# Editing a minibinder against a PhnB-like protein from Cryobacterium

A tryptophan on one of the target's strands offered a broad aromatic face to the binder, at a site that also took in a methionine-rich helical stretch. The target was a PhnB-like domain-containing protein from Cryobacterium, and the binder was a helical minibinder of 82 residues. All structures and changes in binding described here came from computational predictions, not measurements.

Target sequence: MYITNRQNDPPSGVVKLVGSRQVLCRDEGEIDAYWANLSHVPDSEQCGWCKDRFGISWQIIPENMADLTRRPEQIGVMMGQKKIVIEELENA

Starting binder: GLESFFGNPTDDELLETMKIMLEAAVMYAKKKLKTKKQVKKYLKKVLKVFNKIMDMADDREKFEDTRKELEKRFKKIIKKKN

Predicted structure:
């Protein structure tokens, strides 16, 4: 796991990412914990993306996401998810 | 696959990813979804993903033809569903 919830202080010139900050999780438990702590805007939830209360976008994904999205069936399932559910990708 | 999508992709890599996602979404909607309502709801989710991809891109116009193709393909699927 690389990134936890960042301090709200202005970043040291680093952080205006064009996209989202990624949080790589080892398992469902880490995904659920980060999601519960970070996701604040339900309408922004899609494909592991969420927004926190400060408007910062995050993507909460498993470390092995590439392995879980090798097949078109898995990709199709993923695009219907808000929070990533590993079991649904494995069973796709 | 989608490996470049989860890194810091170029516009070319993003477009390739978007085309892969288009085909997967069409296949999923045809095979797994039964009703017009289900397909319409899924399309909204897929379009949210496409909008995220386009927000990451330097040149959004490069992606508009693929977004239009998704909508065209989904209109045909919707017509055939209950």
């Amino acid at each position: 796991m690389y990134i936890t919830n960042r301090q709200n202080d202005p970043p040291s010139g680093v952080v205006k990412l064009v996209g989202s900050r990624q949080v790589l999780c080892r398992d469902e438990g880490e995904i659920d914990a980060y999601w519960a702590n970070l996701s604040h805007v339900p309408d922004s939830e899609q494909c592991g993306w969420c927004k926190d209360r400060f408007g910062i976008s995050w993507q909460i994904i498993p470390e092995n996401m590439a392995d879980l999205t090798r097949r078109p069936e898995q990709i199709g399932v993923m695009m219907g998810q808000k929070k990533i559910v590993i079991e649904e990708l494995e069973n796709a | 696959g989608l490996e470049s999508f989860f890194g810091n992709p170029t516009d070319d890599e993003l477009l390739e990813t978007m085309k892969i996602m288009l085909e997967a979404a069409v296949m999923y909607a045809k095979k797994k979804l039964k009703t017009k309502k289900q397909v319409k709801k899924y399309l909204k989710k897929v379009l949210k993903v496409f909008n995220k991809i386009m927000d990451m891109a330097d040149d959004r116009e490069k992606f508009e033809d693929t977004r239009k193709e998704l909508e065209k393909r989904f209109k045909k699927i919707i017509k055939k569903k209950n």

In the starting model, the binder's N-terminal loop set Leu2, Phe5 and Phe6 against the target. Its first helix lay along target residues Pro72 to Met79, and its second ran past target Gly80, Gln46 and Trp49. In each round, a script edited the best binder so far, called the parent sequence.

## Round 1: leucine 2 to phenylalanine, tyrosine 42 to glutamate

The pair came out far behind in the prediction, with no dependable placement on the target. Binder Leu2 had nestled against target Thr69, Ile75 and Met78, while Tyr42, in the second helix, hydrogen-bonded to the backbone of target Gly76 and covered Gly80. Glycines leave the backbone exposed, which suits a flat ring. Glutamate has no ring and cannot donate that bond, though the bulkier phenylalanine may also have cost something.

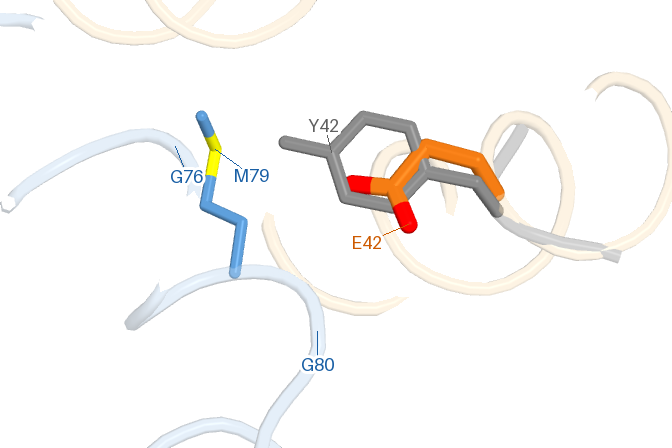
Tyrosine 42 to glutamate, overlaid on the parent's pose near target Gly76, Met79 and Gly80, with the old side chain gray, the new one orange and target residues blue. Only one of the repeated predictions is pictured each time, with dashes for its possible hydrogen bonds; a bond that most other predictions lack is treated as absent in the text.

## Round 2: glutamate 3 to asparagine, lysine 45 to arginine, aspartate 55 to glutamate, methionine 56 to leucine

Predicted binding was sharply reduced, and the pose became uncertain. Binder Lys45 had lain against target Gln46 and Gly80, hydrogen-bonding to the latter's backbone. Arginine keeps the charge but changes the reach and shape of the tip, which may have mattered. Binder Glu3 had rested on target Ala66, Met56 only grazed target Trp49, and Asp55 had no lasting contact.

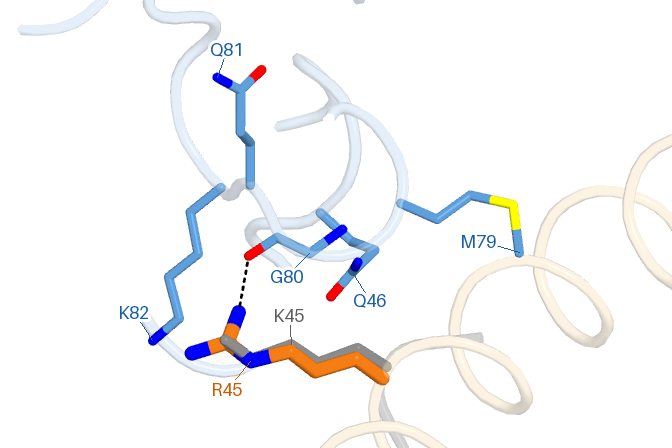
Lysine 45 to arginine, with target Gln46, Met79, Gly80 and Lys82.

## Round 3: phenylalanine 6 to tryptophan, alanine 24 to methionine

The predicted effect was strongly negative, and no reliable complex emerged. Binder Phe6 had fitted against target Gln59, Ile61 and Met65, its backbone hydrogen-bonded to target Gln22. Ala24, in the first helix, sat against target Pro72 and Ile75. Both edits kept the nonpolar character but added volume, so crowding at either place was plausible.

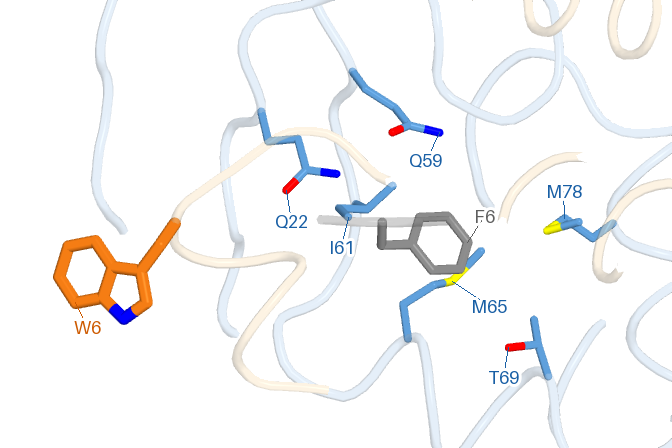
Phenylalanine 6 to tryptophan, overlaid on the parent's pose near target Gln22, Gln59, Ile61 and Met65.

## Round 4: leucine 2 to tyrosine, methionine 27 to tyrosine, tyrosine 42 to valine, lysine 45 to threonine

Predicted affinity decreased steeply, leaving the binder's position unresolved. Valine and threonine were probably too short to replace the hydrogen bonds from binder Tyr42 and Lys45 to the target backbone. Rigid rings also replaced binder Leu2 and Met27, the latter a neighbor of target Pro72 and Glu73. With so much disturbed, no single cause stood out.

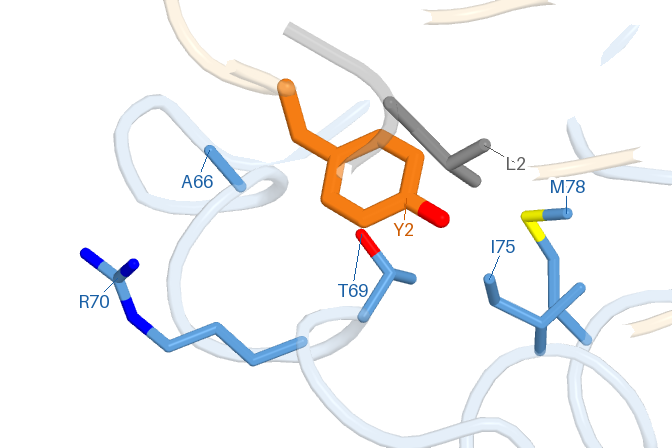
Leucine 2 to tyrosine, with target Thr69, Ile75 and Met78.

## Round 5: leucine 2 to methionine, phenylalanine 5 to tryptophan, tyrosine 42 to methionine, methionine 56 to valine

These edits were expected to hurt badly, and the model could not settle on a pose. Binder Phe5 had leaned on target Trp49, which Met56 brushed, so both sides of that contact could have shifted. Methionine preserved the greasiness of binder positions 2 and 42, but supplied neither leucine's branched shape nor tyrosine's hydroxyl.

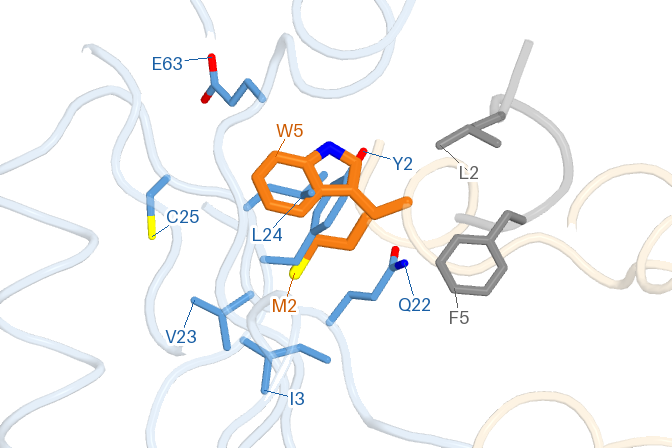
Phenylalanine 5 to tryptophan and leucine 2 to methionine, overlaid on the parent's pose near target Tyr2, Ile3, Gln22 and Leu24.

## Round 6: phenylalanine 6 to leucine, isoleucine 20 to glutamine, alanine 24 to arginine, lysine 52 to asparagine

This variant fell far behind in the prediction and could not be placed with confidence. Arginine put a long, charged chain where binder Ala24 had met target Pro72 and Ile75, and glutamine made Ile20's faint contact with that isoleucine polar. Binder Lys52 lost the long stem that had lain on target Trp49. Since both a larger and a smaller residue had now fared poorly at binder position 6, phenylalanine's shape may have mattered, though neither was tried alone.

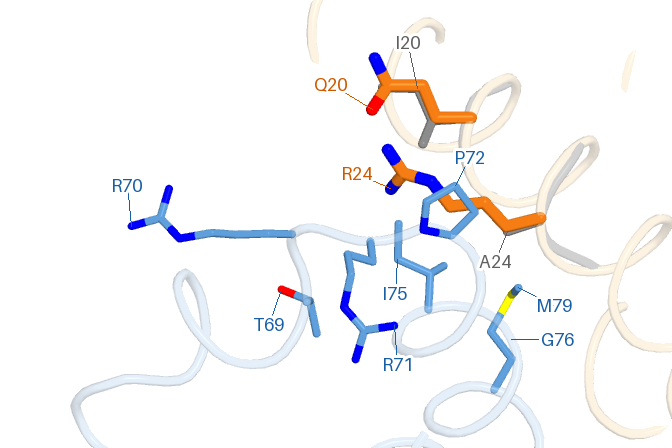
Alanine 24 to arginine and isoleucine 20 to glutamine, overlaid on the parent's pose near target Pro72, Ile75 and Gly76.

## Round 7: lysine 45 to serine, valine 46 to isoleucine, lysine 48 to histidine, methionine 56 to phenylalanine

Predicted binding was plainly reduced. Binder Ser45 hydrogen-bonded to target Gln46 but gave up lysine's hold on target Gly80. His48 also settled against that glutamine, abandoning Lys48's bond to the backbone of target Asp43, while binder Val49 lost touch with the glutamine. Binder Ile46 kept the contact with target Met79, and Phe56 engaged target Trp49 more fully. The new contacts apparently did not repay those lost with the long lysines.

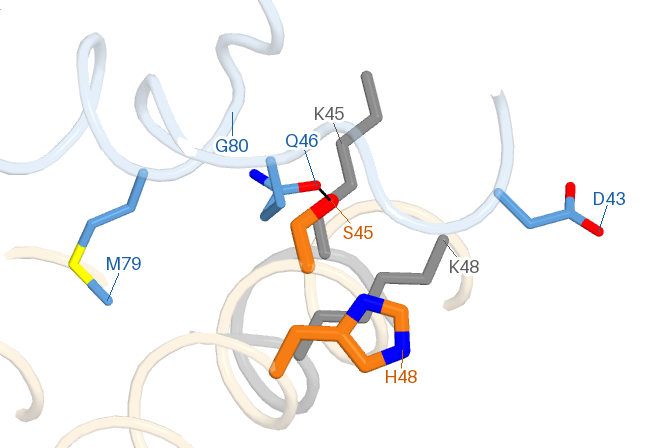
Lysine 45 to serine and lysine 48 to histidine, with target Asp43, Gln46 and Gly80.

## Round 8: leucine 2 to methionine, alanine 24 to asparagine, lysine 45 to arginine, lysine 52 to leucine

A large drop in predicted affinity followed, with no trustworthy pose. Asparagine brought a larger, polar group to the close approach between binder Ala24 and target Pro72 and Ile75. The other edits reshaped the binder's contacts with target Thr69, Gly80 and Trp49, so the loss could have come from any of them.

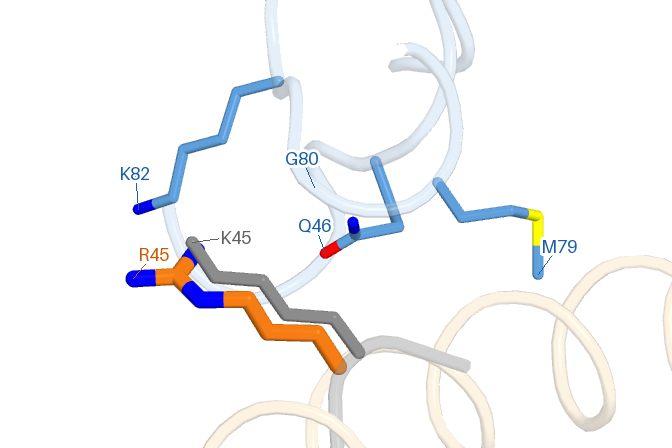
Lysine 45 to arginine, with target Gln46, Met79, Gly80 and Lys82.

## Round 9: lysine 32 to histidine, aspartate 58 to glycine

The pair came out ahead in the prediction and became the parent sequence. Neither binder position 32, in the first helix, nor 58, in a loop, touched the target consistently before or after, so their contacts did not explain the gain. Glycine gives a loop more backbone freedom, which might have let the helices settle differently.

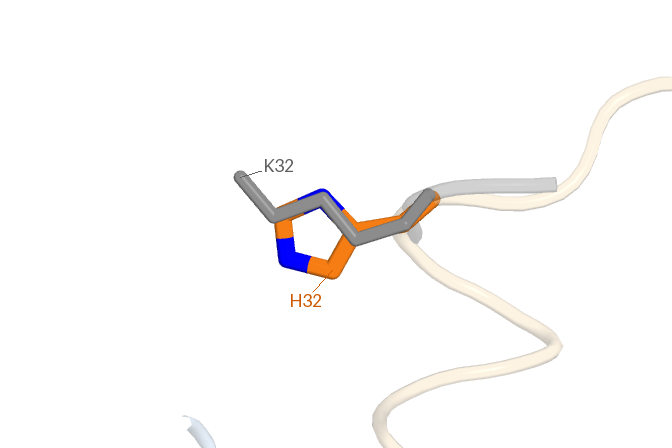
Lysine 32 to histidine, with no target residue near enough to draw.

## Round 10: glutamate 3 to methionine, methionine 21 to tyrosine, methionine 27 to tyrosine, tyrosine 42 to histidine

Against the new parent, the predicted effect was heavily negative, and the docking became unreliable. Binder Glu3 had by now formed a salt bridge with target Arg70, which methionine could not keep. Tyrosines replaced the pliable binder Met21, against target Met79, and Met27, beside target Pro72. His42 retained a ring but may have fallen short of the backbone of target Gly76.

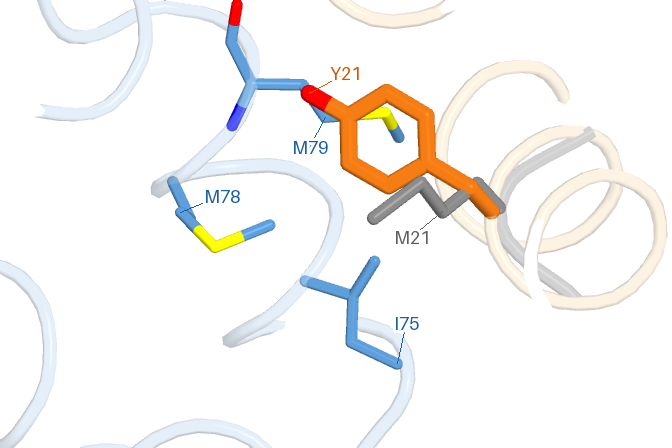
Methionine 21 to tyrosine, overlaid on the parent's pose near target Ile75, Met78 and Met79.

## Round 11: alanine 24 to glutamate, valine 46 to tyrosine

The prediction put this variant far behind, without a credible pose. Binder Ala24 had met target Pro72 and Ile75, and binder Val46 had met target Met79. Both small side chains gave way to larger, more polar ones, which could have held the helices away from this nonpolar surface.

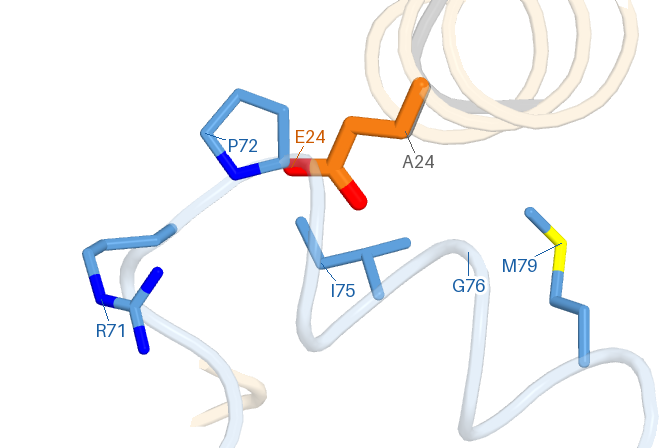
Alanine 24 to glutamate, overlaid on the parent's pose near target Pro72, Ile75 and Gly76.

## Round 12: serine 4 to alanine, leucine 14 to methionine, methionine 27 to glutamate, tyrosine 28 to phenylalanine

Predicted binding was improved, and all four edits passed into the parent sequence. Binder Phe28 lay over target Gly76 and Val77 just as tyrosine had, suggesting that the hydroxyl was dispensable. Glu27 gave up methionine's contacts with target Pro72 and Glu73, while binder positions 4 and 14 still had no steady partner.

Elsewhere, binder Val49 gained a contact with target Trp49, and in this model binder His32 hydrogen-bonded to target Glu73. A small resettling of the interface may have helped, but no single edit could be credited.

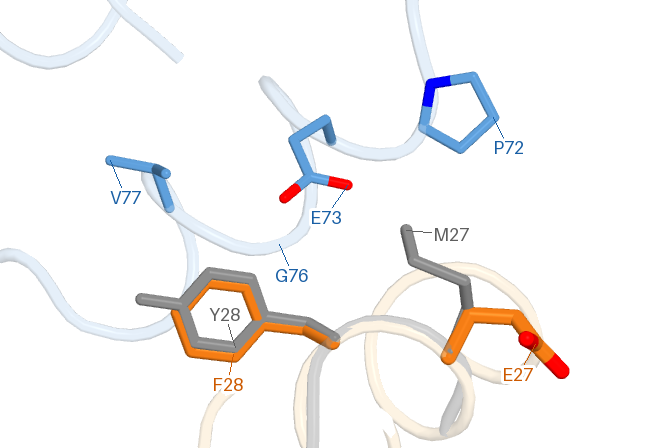
Tyrosine 28 to phenylalanine and methionine 27 to glutamate, with target Pro72, Glu73, Gly76 and Val77.

## Round 13: proline 9 to threonine, phenylalanine 28 to leucine, histidine 32 to asparagine, valine 49 to isoleucine

Predicted affinity decreased greatly, and the binding mode was left in doubt. Leucine removed the binder's flat ring over target Gly76, and asparagine put the bond to target Glu73 at risk. Binder Val49 had sat among target Gln46, Trp49 and Met79, where even one extra carbon might have been awkward. Binder Pro9 had no steady contact but may have stiffened its loop.

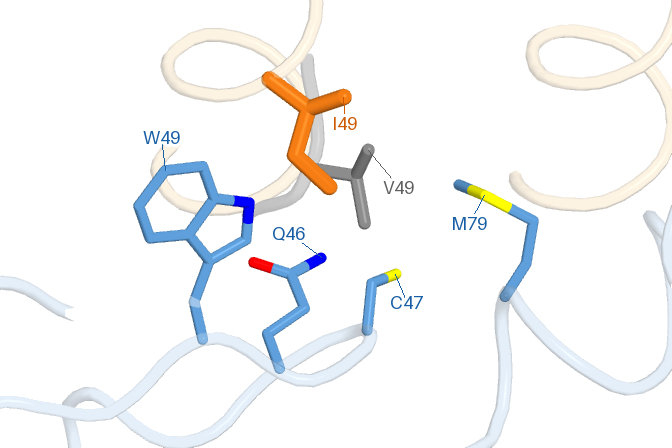
Valine 49 to isoleucine, with target Gln46, Cys47, Trp49 and Met79.

## Round 14: glutamate 3 to lysine, proline 9 to asparagine, alanine 24 to isoleucine, lysine 31 to arginine

This set was expected to hurt considerably and yielded no convincing complex. In the parent, binder Glu3 only skimmed target Ala66 and Arg70, Lys31 skimmed target Glu73, and Pro9 stood clear. That left binder Ala24 as the likeliest suspect. Polar and nonpolar replacements alike had accompanied large losses there, pointing to a lack of room beside target Pro72 and Ile75.

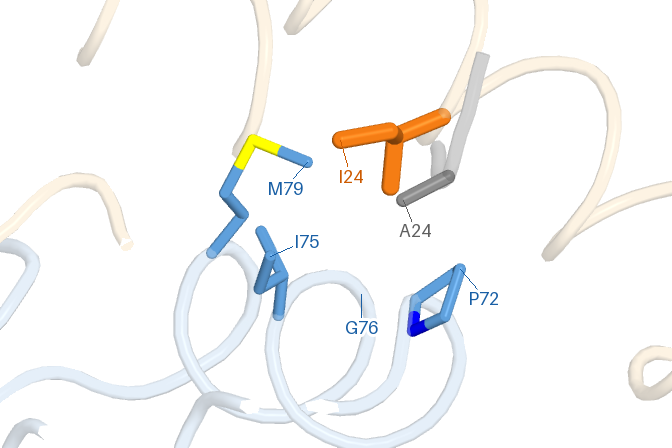
Alanine 24 to isoleucine, with target Pro72, Ile75, Gly76 and Met79.

## Round 15: leucine 2 to proline, histidine 32 to asparagine

Predicted binding was much reduced. Binder Pro2 lost leucine's contacts with target Thr69 and Ile75, and Asn32 lost histidine's hydrogen bond and packing with target Glu73. Binder Lys45 also came away from target Gln46. Both replacements probably lacked the reach of the originals, though their shares of the loss could not be separated.

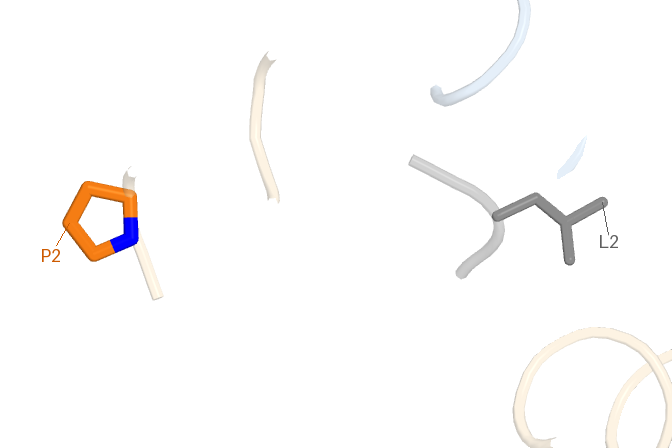
Leucine 2 to proline, with the parent binder overlaid on the new pose and no target residue near enough to draw.

## Round 16: glutamate 3 to alanine, valine 39 to alanine, leucine 47 to lysine, arginine 67 to tyrosine

Predicted binding was essentially unchanged, and the parent sequence was retained. Binder Ala3 still brushed target Ala66 but no longer Arg70, so the glutamate appeared to contribute little in this parent. Binder positions 39 and 47, in the second helix, and 67, in the third, had no regular contact before or after.

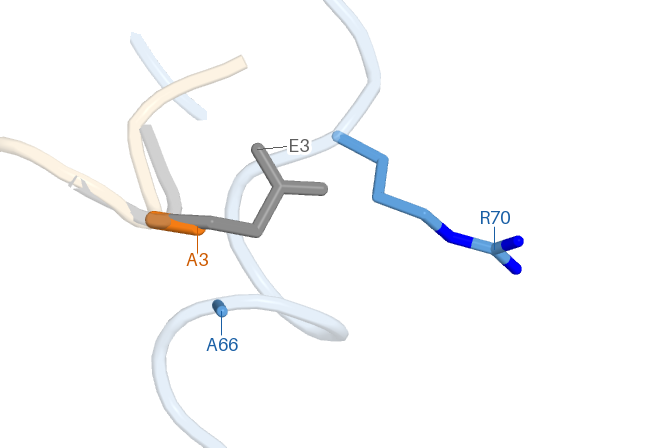
Glutamate 3 to alanine, with target Ala66 and Arg70.

## Round 17: leucine 2 to proline, phenylalanine 6 to proline, phenylalanine 28 to arginine, lysine 45 to phenylalanine

The variant came out far behind in the prediction, with no well-defined pose. The prolines removed the binder loop's large side chains from target Thr69, Ile75, Ile61 and Met65, and constrained a backbone that had bonded to target Gln22. Arg28 brought charge to the nonpolar patch at target Val77, and the side chain of Phe45 could not hydrogen-bond to target Gly80.

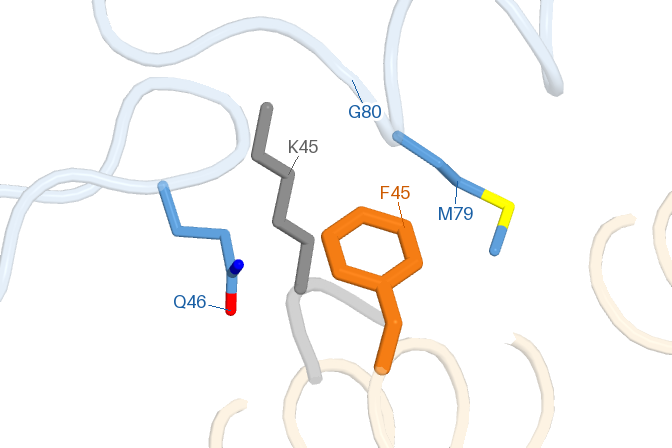
Lysine 45 to phenylalanine, with target Gln46, Met79 and Gly80.

## The final design

The best design was the one from round 12, which came out ahead of the start with a confidently predicted interface. It carried serine 4 to alanine, leucine 14 to methionine, methionine 27 to glutamate, tyrosine 28 to phenylalanine, lysine 32 to histidine and aspartate 58 to glycine.

Final binder: GLEAFFGNPTDDEMLETMKIMLEAAVEFAKKHLKTKKQVKKYLKKVLKVFNKIMDMAGDREKFEDTRKELEKRFKKIIKKKN

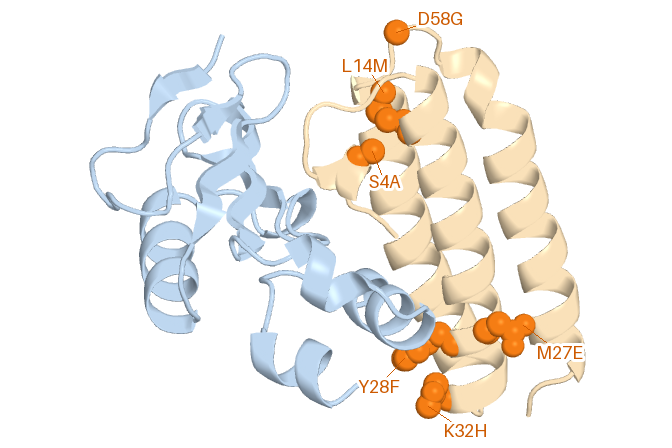
The final complex, with the target pale blue, the binder pale orange and side chains that differ from the start as orange spheres.

## What this target wants from a binder

Because edits always came in groups, the preference at each position remained an inference. In the binder's loop, the predictions favored Leu2 against target Thr69 and Ile75, Phe5 against target Trp49, and Phe6 against target Ile61 and Met65, with its backbone bonded to target Gln22. In the first helix they favored a very small residue at position 24, an aromatic ring at 28 over target Gly76 and Val77, and histidine at 32 beside target Glu73.

Target Met79 was best served by a nonpolar surround of binder Met21, Val46, Val49 and Phe50, together with the ring of Tyr42. The predictions also favored side chains that could donate hydrogen bonds to exposed target backbone: binder Tyr42 to Gly76, Lys45 to Gly80 and Lys48 to Asp43. Binder Lys52 and Met56 lay against target Trp49, with the lysine also bonding to target Ser57.

The predictions argued against enlarging binder Ala24, reshaping Leu2 or Phe6, and replacing Tyr42 or Lys45, even with similar residues. They left the most freedom at the rim and away from the interface, where most of the retained edits lay.